Designing an antibody Fv against a DUF1398 family protein

The starting design is an antibody Fv modelled across loops and helical surface of a DUF1398 family protein from Bacillaceae.

Target: MLDELSQRGINEYEIEVATGQATYKGVYKEFKTDSQVNLVVSDNFNRKKVLAAIANISLPFLAFLQEIAEAGIVSYRVLIQEKKVLYLGARGEEIEEQLKI

Starting design: VH: DVQLQESGPSLVKPSQTLSLTCSVTGDSITNDRWSWIRKFPGNRLEYMGFVNSSGDAKYNPSLKSRISITRDTSKNQYYLDLNSVTTEDTATYYCANKNLKYWGQGTLVTVSA VL: DIVLTQSPATLSVTPGNSVSLSCRASQSVDTLLHWYQQKSHESPRLLIKYATFRMSGIPSRFSGSGSGTDFTLSINSVETEDFGMYFCQQSYQQPRTFGGGTKLEIK

A model of the two together, with the target as the first chain:
């Protein structure tokens, strides 16, 4: 998936955790998907819960969103060239995940 | 290990306010979000609402402005106030964390004249 | 509100036999469906999260399946400690809602 996005000129995308809405950004284009869900994001940031959700590769997408919403993540950005993910909390908390090829 | 215990009156008259306390031990209430659930006669469960770590609350629309969920971090307690009760509010009331992993034992509240 | 319909209302079983409990949602809840057990005079216990993910400490005889609108809790080789009430609960849409429950009782 990341290779296909890069070939289409997309440099990054960001997921709004409460809604599942994605924003795809490239050099000359940006587009957003529709909202899929309306989750309640916790006002408690919990690093251990974020790391546990990341480690569970079998979670379906909306279950993953609910797990990180419960852990206090408001959004995450996938940086395609750098092959990493930045998870953001409401008060500036940040977790970085390095993606493996 | 987190433990929750409900307390309050077992009998409330119609039109009065039902007020319950949940005492939390084993963790600070600032480390989670906290909810109230009720179980009606006939086993129907209703999620009433929750209070955030910040003290803000969100409520089931079915309860509209009748419900208030508040907390006192110095006592490690949170509270339910349900206004203008009727006999249809007779239920076993549970406190629980927001994700419904930790539950109190429940307290029966009867609304009767 | 999303309505969860559980069937059967009561399920009588001889220990050692296997059972399946049904939960049907009035609209899709994706995988955001959870199962609880409540024994007499006890608080509810979360058994399965996200339709299929068994909680730590829950015996492997419990399993969950389904997505969308149709969900099943299966108990292989029922033990006497398993008798009680079982509820499904959705977290897809606020407010969270519960099914009406299935009572599992000894035959």
């Amino acid at each position: 998936m990341l290779d296909e996005l890069s070939q289409r000129g997309i440099n990054e995308y960001e997921i709004e955790v409460a809604t599942g809405q994605a924003t795809y950004k490239g050099v000359y284009k940006e587009f957003k998907t529709d909202s899929q869900v309306n989750l309640v994001v916790s006002d408690n940031f919990n690093r251990k819960k974020v790391l546990a959700a990341i480690a569970n590769i079998s979670l379906p997408f909306l279950a993953f969103l609910q797990e990180i919403a419960e852990a206090g993540i408001v959004s995450y950005r996938v940086l395609i060239q750098e092959k990493k993910v930045l998870y953001l909390g409401a008060r500036g908390e940040e977790i970085e995940e390095q993606l493996k090829i | 290990d987190v433990q929750l215990q409900e307390s309050g009156p077992s009998l409330v008259k119609p039109s009065q306010t039902l007020s319950l306390t949940c005492s939390v031990t084993g963790d600070s209430i600032t480390n989670d979000r906290w909810s109230w659930i009720r179980k009606f006669p006939g086993n129907r469960l209703e999620y009433m609402g929750f209070v955030n770590s910040s003290g803000d609350a969100k409520y089931n629309p079915s309860l509209k402005s009748r419900i208030s969920i508040t907390r006192d971090t110095s006592k490690n307690q949170y509270y339910l106030d349900l206004n203008s009760v009727t006999t249809e509010d007779t239920a076993t009331y549970y406190c629980a964390n927001k994700n419904l992993k930790y539950w109190g034992q429940g307290t029966l509240v009867t609304v009767s004249a | 509100d999303i309505v969860l319909t559980q069937s059967p209302a009561t399920l009588s079983v001889t220990p050692g036999n296997s059972v399946s409990l049904s939960c049907r949602a009035s609209q899709s809840v994706d995988t955001l469906l959870h199962w609880y057990q409540q024994k007499s005079h006890e608080s509810p216990r979360l058994l399965i999260k996200y339709a299929t993910f068994r909680m730590s400490g829950i015996p492997s005889r419990f399993s969950g399946s389904g997505s969308g609108t149709d969900f099943t809790l299966s108990i292989n080789s029922v033990e006497t400690e398993d008798f009680g009430m079982y509820f499904c609960q959705q977290s897809y849409q606020q407010p969270r809602t519960f099914g009406g429950g299935t009572k599992l009782e000894i035959k």

The heavy chain meets the target loop at S42 to N44. The light chain covers target Q36 to V40 and S58 to E67, and both chains reach target E70. Numbering is sequential along each chain. All structures and binding outcomes here are computed, not measured. Each variant is made from, and compared with, the best design so far, called the reference.

1. Consider heavy-chain N99K with light-chain F53L. The asparagine rests against target E70, and the phenylalanine against target S58, L59 and P60. Does the pair raise, lower or preserve predicted binding? Result: It lowers it sharply. No reliable pose emerges, so neither change can be singled out.

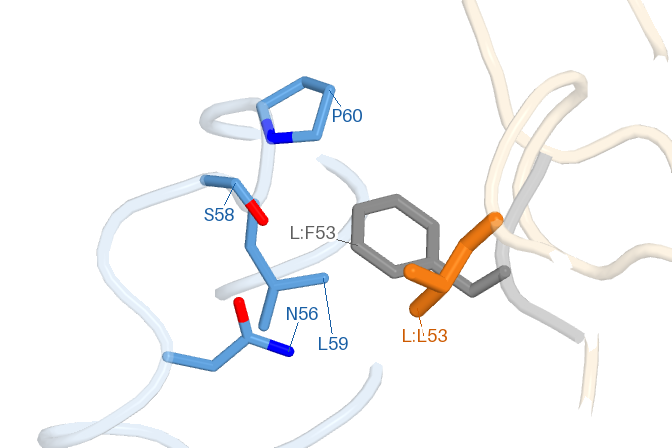
Light-chain F53L beside target N56, S58, L59 and P60, with the old side chain gray, the new one orange and target residues blue. Only one of the repeated predictions is pictured each time, with dashes for its possible hydrogen bonds; the text counts only contacts that most of the models share.

2. Heavy-chain F50R replaces a ring that grazes target V40, and light-chain F53L replaces the ring on target S58 to P60. What is the predicted consequence? Result: Greatly reduced binding, with no dependable pose. A charge beside nonpolar V40 may be unfavorable, but F53L, shared with the previous variant, could also be responsible.

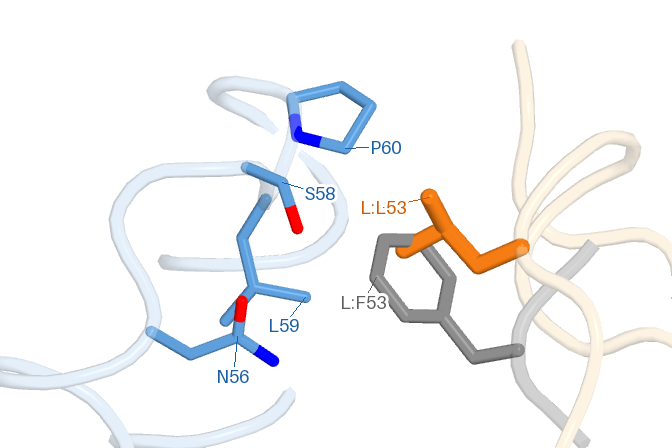
Light-chain F53L beside target N56, S58, L59 and P60.

3. Heavy-chain R33 lies against target S42 and forms a salt bridge with target E70. How does R33K fare against the reference? Result: It is predicted to fare far worse, and its placement is uncertain. Lysine keeps the charge, so arginine's reach or spread of hydrogen-bond donors probably matters in this particular setting.

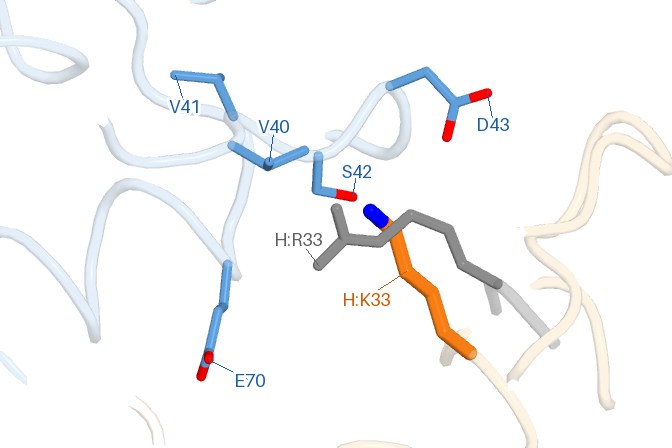
Heavy-chain R33K among target V40 to D43 and E70.

4. Heavy-chain N52, in CDR-H2, sits against target D43. Does N52Y compromise predicted binding, or not? Result: It does, severely. The model settles on no pose, perhaps because a tyrosine ring crowds the spot where heavy-chain S53 and S54 hydrogen-bond to D43.

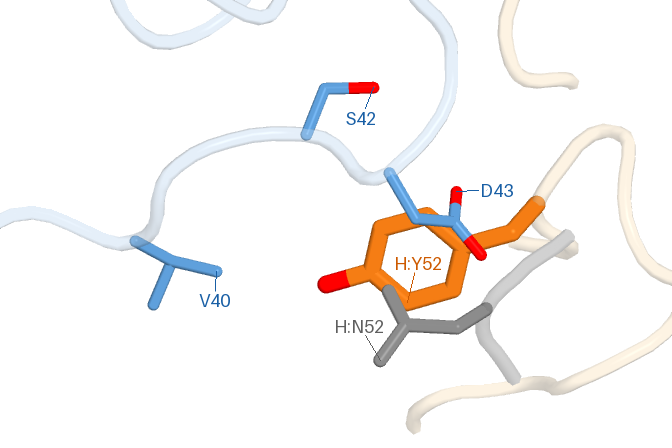
Heavy-chain N52Y near target V40, S42 and D43.

5. Light-chain D30W alters a contact with target L62, and light-chain F53Y adds a hydroxyl to the ring on target S58 to P60. Is this variant a stronger or weaker binder than the reference? Result: Much weaker, by prediction. Tryptophan may be too bulky, but there is no trustworthy structure to show it.

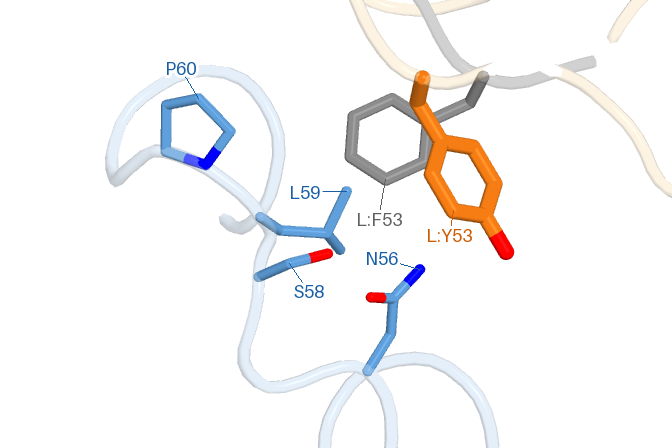
Light-chain F53Y beside target N56, S58, L59 and P60.

6. Heavy-chain R33 touches target S42 and pairs with target E70, while light-chain K49, in the framework, pairs with target E67. What happens to predicted affinity with R33P and K49S? Result: It falls steeply, leaving the pose unresolved. Losing two positive charges near the glutamates could matter, as could proline's constraint on CDR-H1.

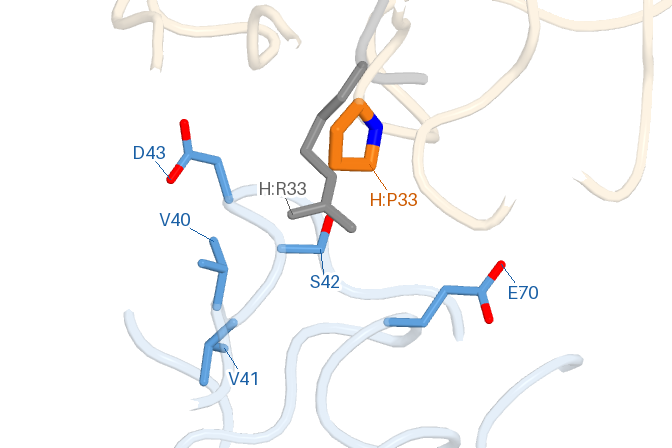
Heavy-chain R33P among target V40 to D43 and E70.

7. Consider heavy-chain N52G and light-chain Q94K, at residues touching target D43 and V40 respectively. Do they raise, lower or preserve predicted binding? Result: They lower it greatly, and no convincing complex forms. Glycine may loosen CDR-H2, or lysine may suit the valine poorly. The starting design remains the reference.

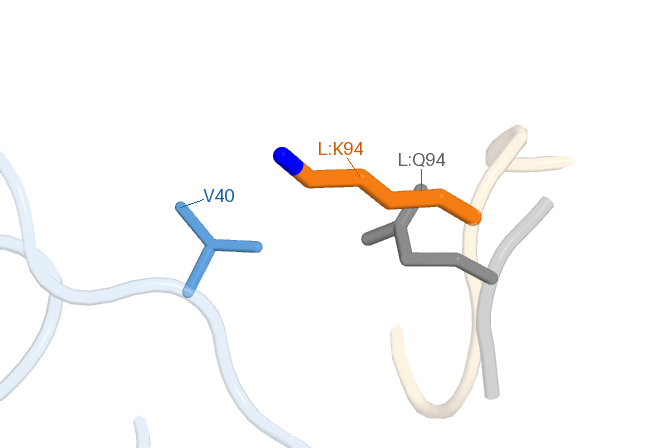
Light-chain Q94K beside target V40.

8. Heavy-chain K98F replaces a CDR-H3 lysine salt-bridged to target E70, and light-chain T31V replaces a threonine on target P60. What is the predicted consequence? Result: Enhanced binding, and both changes enter the reference. F98 lies against target V40, and V31 stays on P60. Heavy-chain R33 and light-chain Y92 gain hydrogen bonds to the target backbone at V40 and N38 respectively. Light-chain R96 loses its salt bridge to target E70, light-chain L32 its contact with target A63, and light-chain S91 its backbone hydrogen bond to target Q66. Matching nonpolar side chains to valine and proline plausibly outweighs these losses, though the credit cannot be divided.

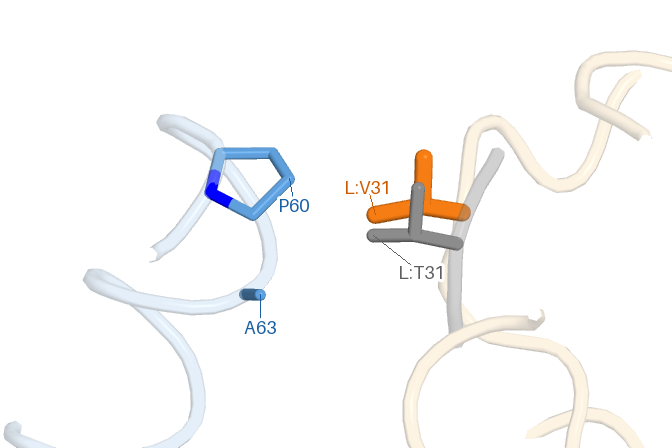
Light-chain T31V near target P60 and A63.

9. Heavy-chain F50 now rests on target V40, and light-chain L32 on target L62 and Q66. How does the variant with F50Y and L32F fare against the reference? Result: Far worse in the prediction, with no reliable placement. Both changes enlarge side chains already in contact, so crowding is a possible cause.

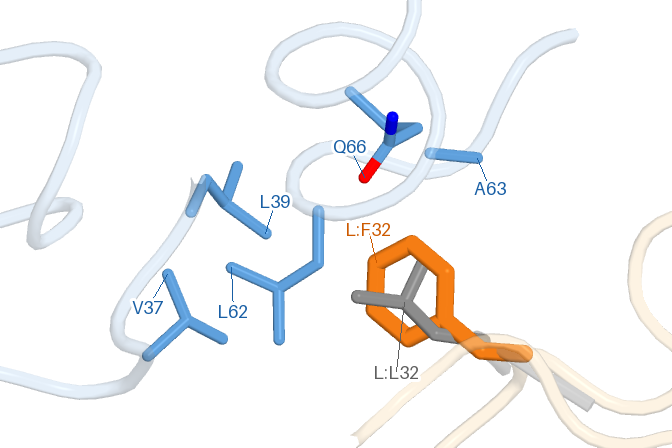
Light-chain L32F among target V37, L39, L62, A63 and Q66.

10. Heavy-chain T30 hydrogen-bonds through its backbone to target N44, and light-chain D30 touches target L62. Do heavy-chain T30Y and light-chain D30F compromise predicted binding, or not? Result: They do, heavily, and the pose is uncertain. Alongside variant 5, this suggests that large rings fit poorly at light-chain position 30, although neither variant isolates that change.

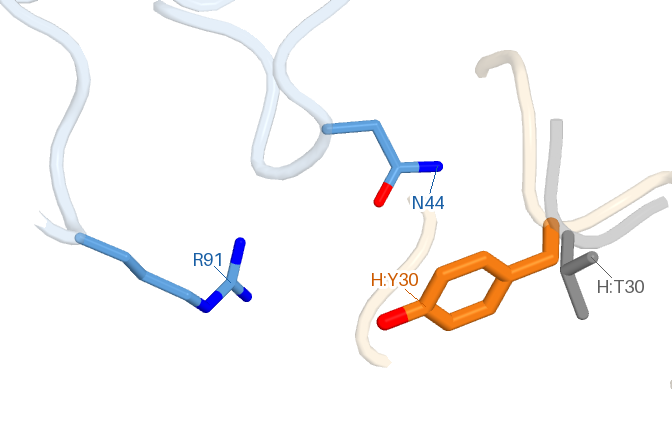
Heavy-chain T30Y near target N44 and R91.

11. Light-chain D30N removes the charge beside target L62, while light-chain F53Y modifies the ring on target S58 to P60. Is the variant predicted to bind more strongly or more weakly? Result: Neither; it is about on par, and the reference stands. N30 keeps the L62 contact, and Y53 covers L59 and P60 while hydrogen-bonding to the S58 backbone. Similar shapes probably explain the tolerance, which points toward D30W as the trouble in variant 5, albeit on an earlier reference.

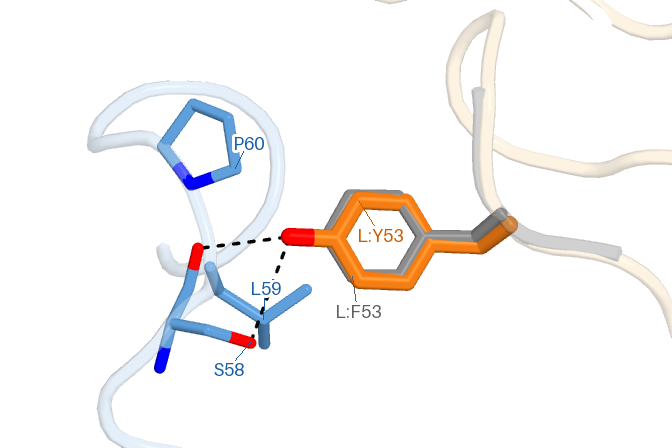
Light-chain F53Y beside target S58, L59 and P60.

12. Heavy-chain N52 touches target D43, and heavy-chain F98 touches target V40. What happens to predicted affinity with N52I and F98M? Result: It falls sharply, although both new residues keep those partners. Heavy-chain S53 loses its backbone hydrogen bond to D43, and light-chain Y92 loses its bond to target N38. Meanwhile S53 gains a hydrogen bond to target N44, and heavy-chain R33 settles against target E70. Disturbed backbone pairing may contribute, but the contacts do not readily explain so large a drop.

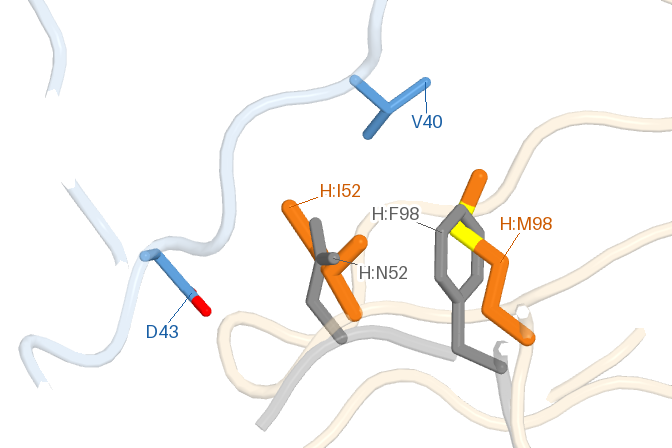
Heavy-chain F98M and N52I with target V40 and D43.

13. Consider light-chain K49E and F53K. The original lysine forms a salt bridge with target E67, and the ring covers target S58 to P60. Do the changes raise, lower or preserve predicted binding? Result: They roughly preserve it and are not carried forward. E49 puts a like charge near E67, and K53 only brushes target N56. These poorer-looking contacts do not account for the outcome; perhaps this patch contributes little.

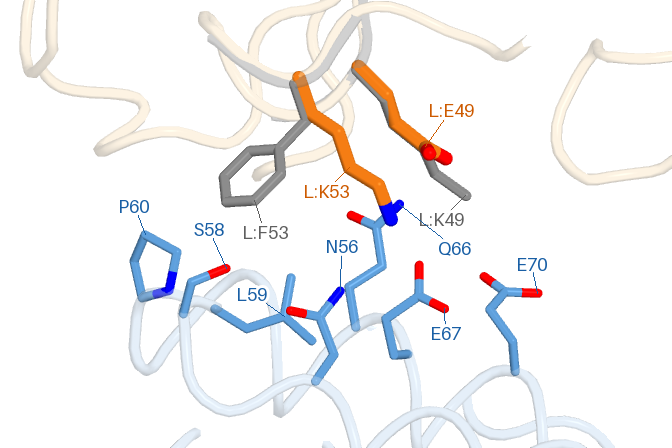
Light-chain F53K and K49E with target N56, S58 to P60, Q66, E67 and E70.

14. Light-chain Y92, in CDR-L3, touches target V37 and L62, hydrogen-bonds to the target Q36 backbone, and pairs backbone to backbone with target N38. What is the predicted consequence of Y92V? Result: Enhanced binding, making this the reference. V92 keeps the V37 contact and N38 bond while giving up Q36 and L62, and heavy-chain S53 gains a hydrogen bond to target N44. Compact, branched valine favors an extended backbone and may fit this pairing more easily.

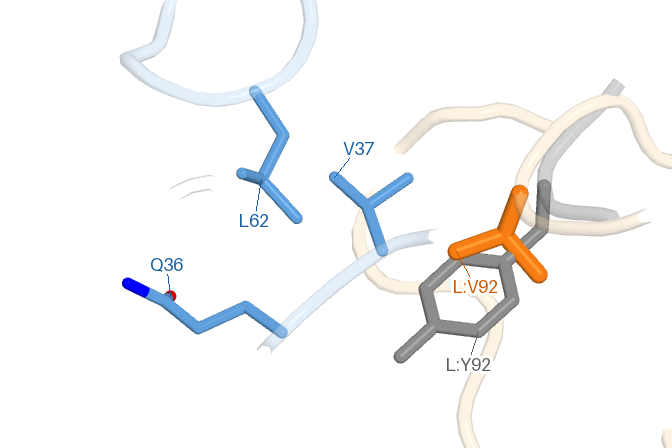
Light-chain Y92V near target Q36, V37 and L62.

15. Light-chain Y50 lies across target L59, A63, Q66 and E67, hydrogen-bonding to the last, while light-chain V92 meets target V37 and N38. How does the variant with Y50N and V92Q fare against the reference? Result: It is predicted to fare far worse, with no dependable pose. Both changes trade nonpolar surface for an amide, and asparagine probably cannot span the helix as tyrosine does. Either could be responsible.

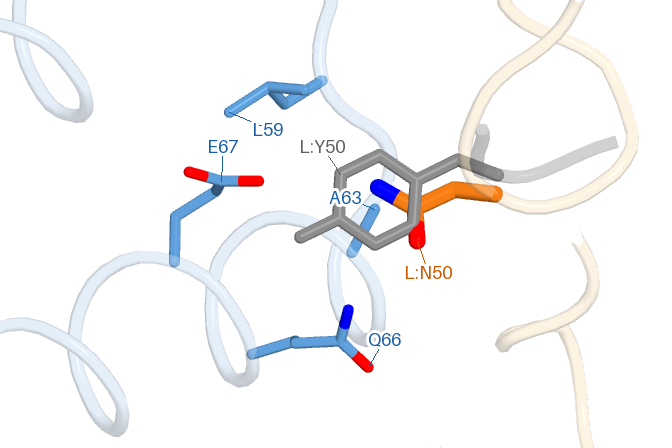
Light-chain Y50N beside target L59, A63, Q66 and E67.

16. Heavy-chain R33 now touches target S42 and hydrogen-bonds to the target V40 backbone, while heavy-chain N99 just skims target E70. Do R33K and N99P compromise predicted binding, or not? Result: They do not; they strengthen it, and both are kept. K33 lies against target V40 and D43, hydrogen-bonds to the target V41 backbone and forms a salt bridge with D43. Heavy-chain D32 gains hydrogen bonds to target S42 and the D43 backbone. Heavy-chain T30 and S53 lose their bonds to target N44, and heavy-chain N52 leaves D43. P99 scarcely reaches E70 but may stiffen CDR-H3. Unlike in variant 3, the replaced arginine has no E70 salt bridge to lose, which may explain the contrast, though proline could also supply the gain.

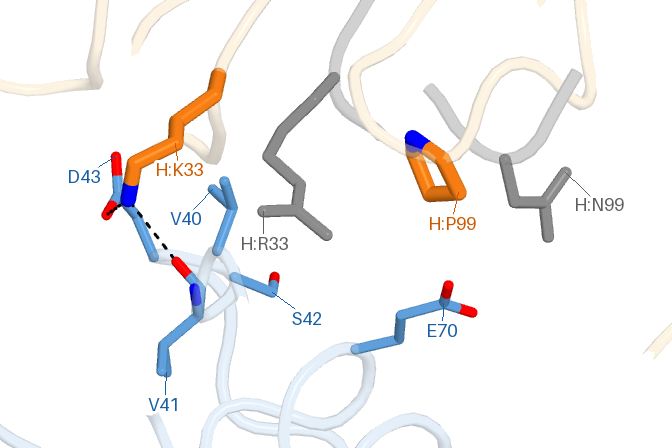
Heavy-chain R33K and N99P with target V40 to D43 and E70.

Variant 16 is the best design overall, with a confidently modelled interface and far better predicted binding than the start. It carries heavy-chain R33K, K98F and N99P, and light-chain T31V and Y92V.

Final design: VH: DVQLQESGPSLVKPSQTLSLTCSVTGDSITNDKWSWIRKFPGNRLEYMGFVNSSGDAKYNPSLKSRISITRDTSKNQYYLDLNSVTTEDTATYYCANFPLKYWGQGTLVTVSA VL: DIVLTQSPATLSVTPGNSVSLSCRASQSVDVLLHWYQQKSHESPRLLIKYATFRMSGIPSRFSGSGSGTDFTLSINSVETEDFGMYFCQQSVQQPRTFGGGTKLEIK

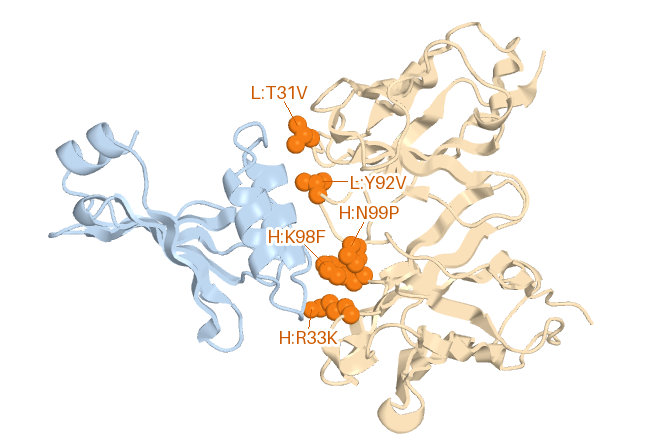
The whole final complex, with the target pale blue, the binder pale orange and side chains that differ from the start as orange spheres.

The predictions favor nonpolar contacts combined with hydrogen bonds along the target loop from V37 to N44. Heavy-chain F50 and F98 and light-chain Q94 surround target V40, while compact light-chain V92 meets target V37 and pairs with the N38 backbone. The loop's polar end takes hydrogen bonds from heavy-chain N31, D32 and S53 and a salt bridge from heavy-chain K33. That lysine is favored only in company with the other retained changes, including proline at heavy-chain position 99.

Across target L59 to E67, the favored design places nonpolar light-chain V31 and L32 and the broad ring of light-chain Y50. Salt bridges to the target glutamates appear negotiable, and light-chain positions 49 and 53 tolerate at least one drastic joint change.

The predictions argue against tyrosine at heavy-chain position 52. With less certainty, because the changes come in pairs, they also disfavor glycine or isoleucine there, large rings at light-chain positions 30 and 32, and replacing the aromatic residue at position 50 of either chain.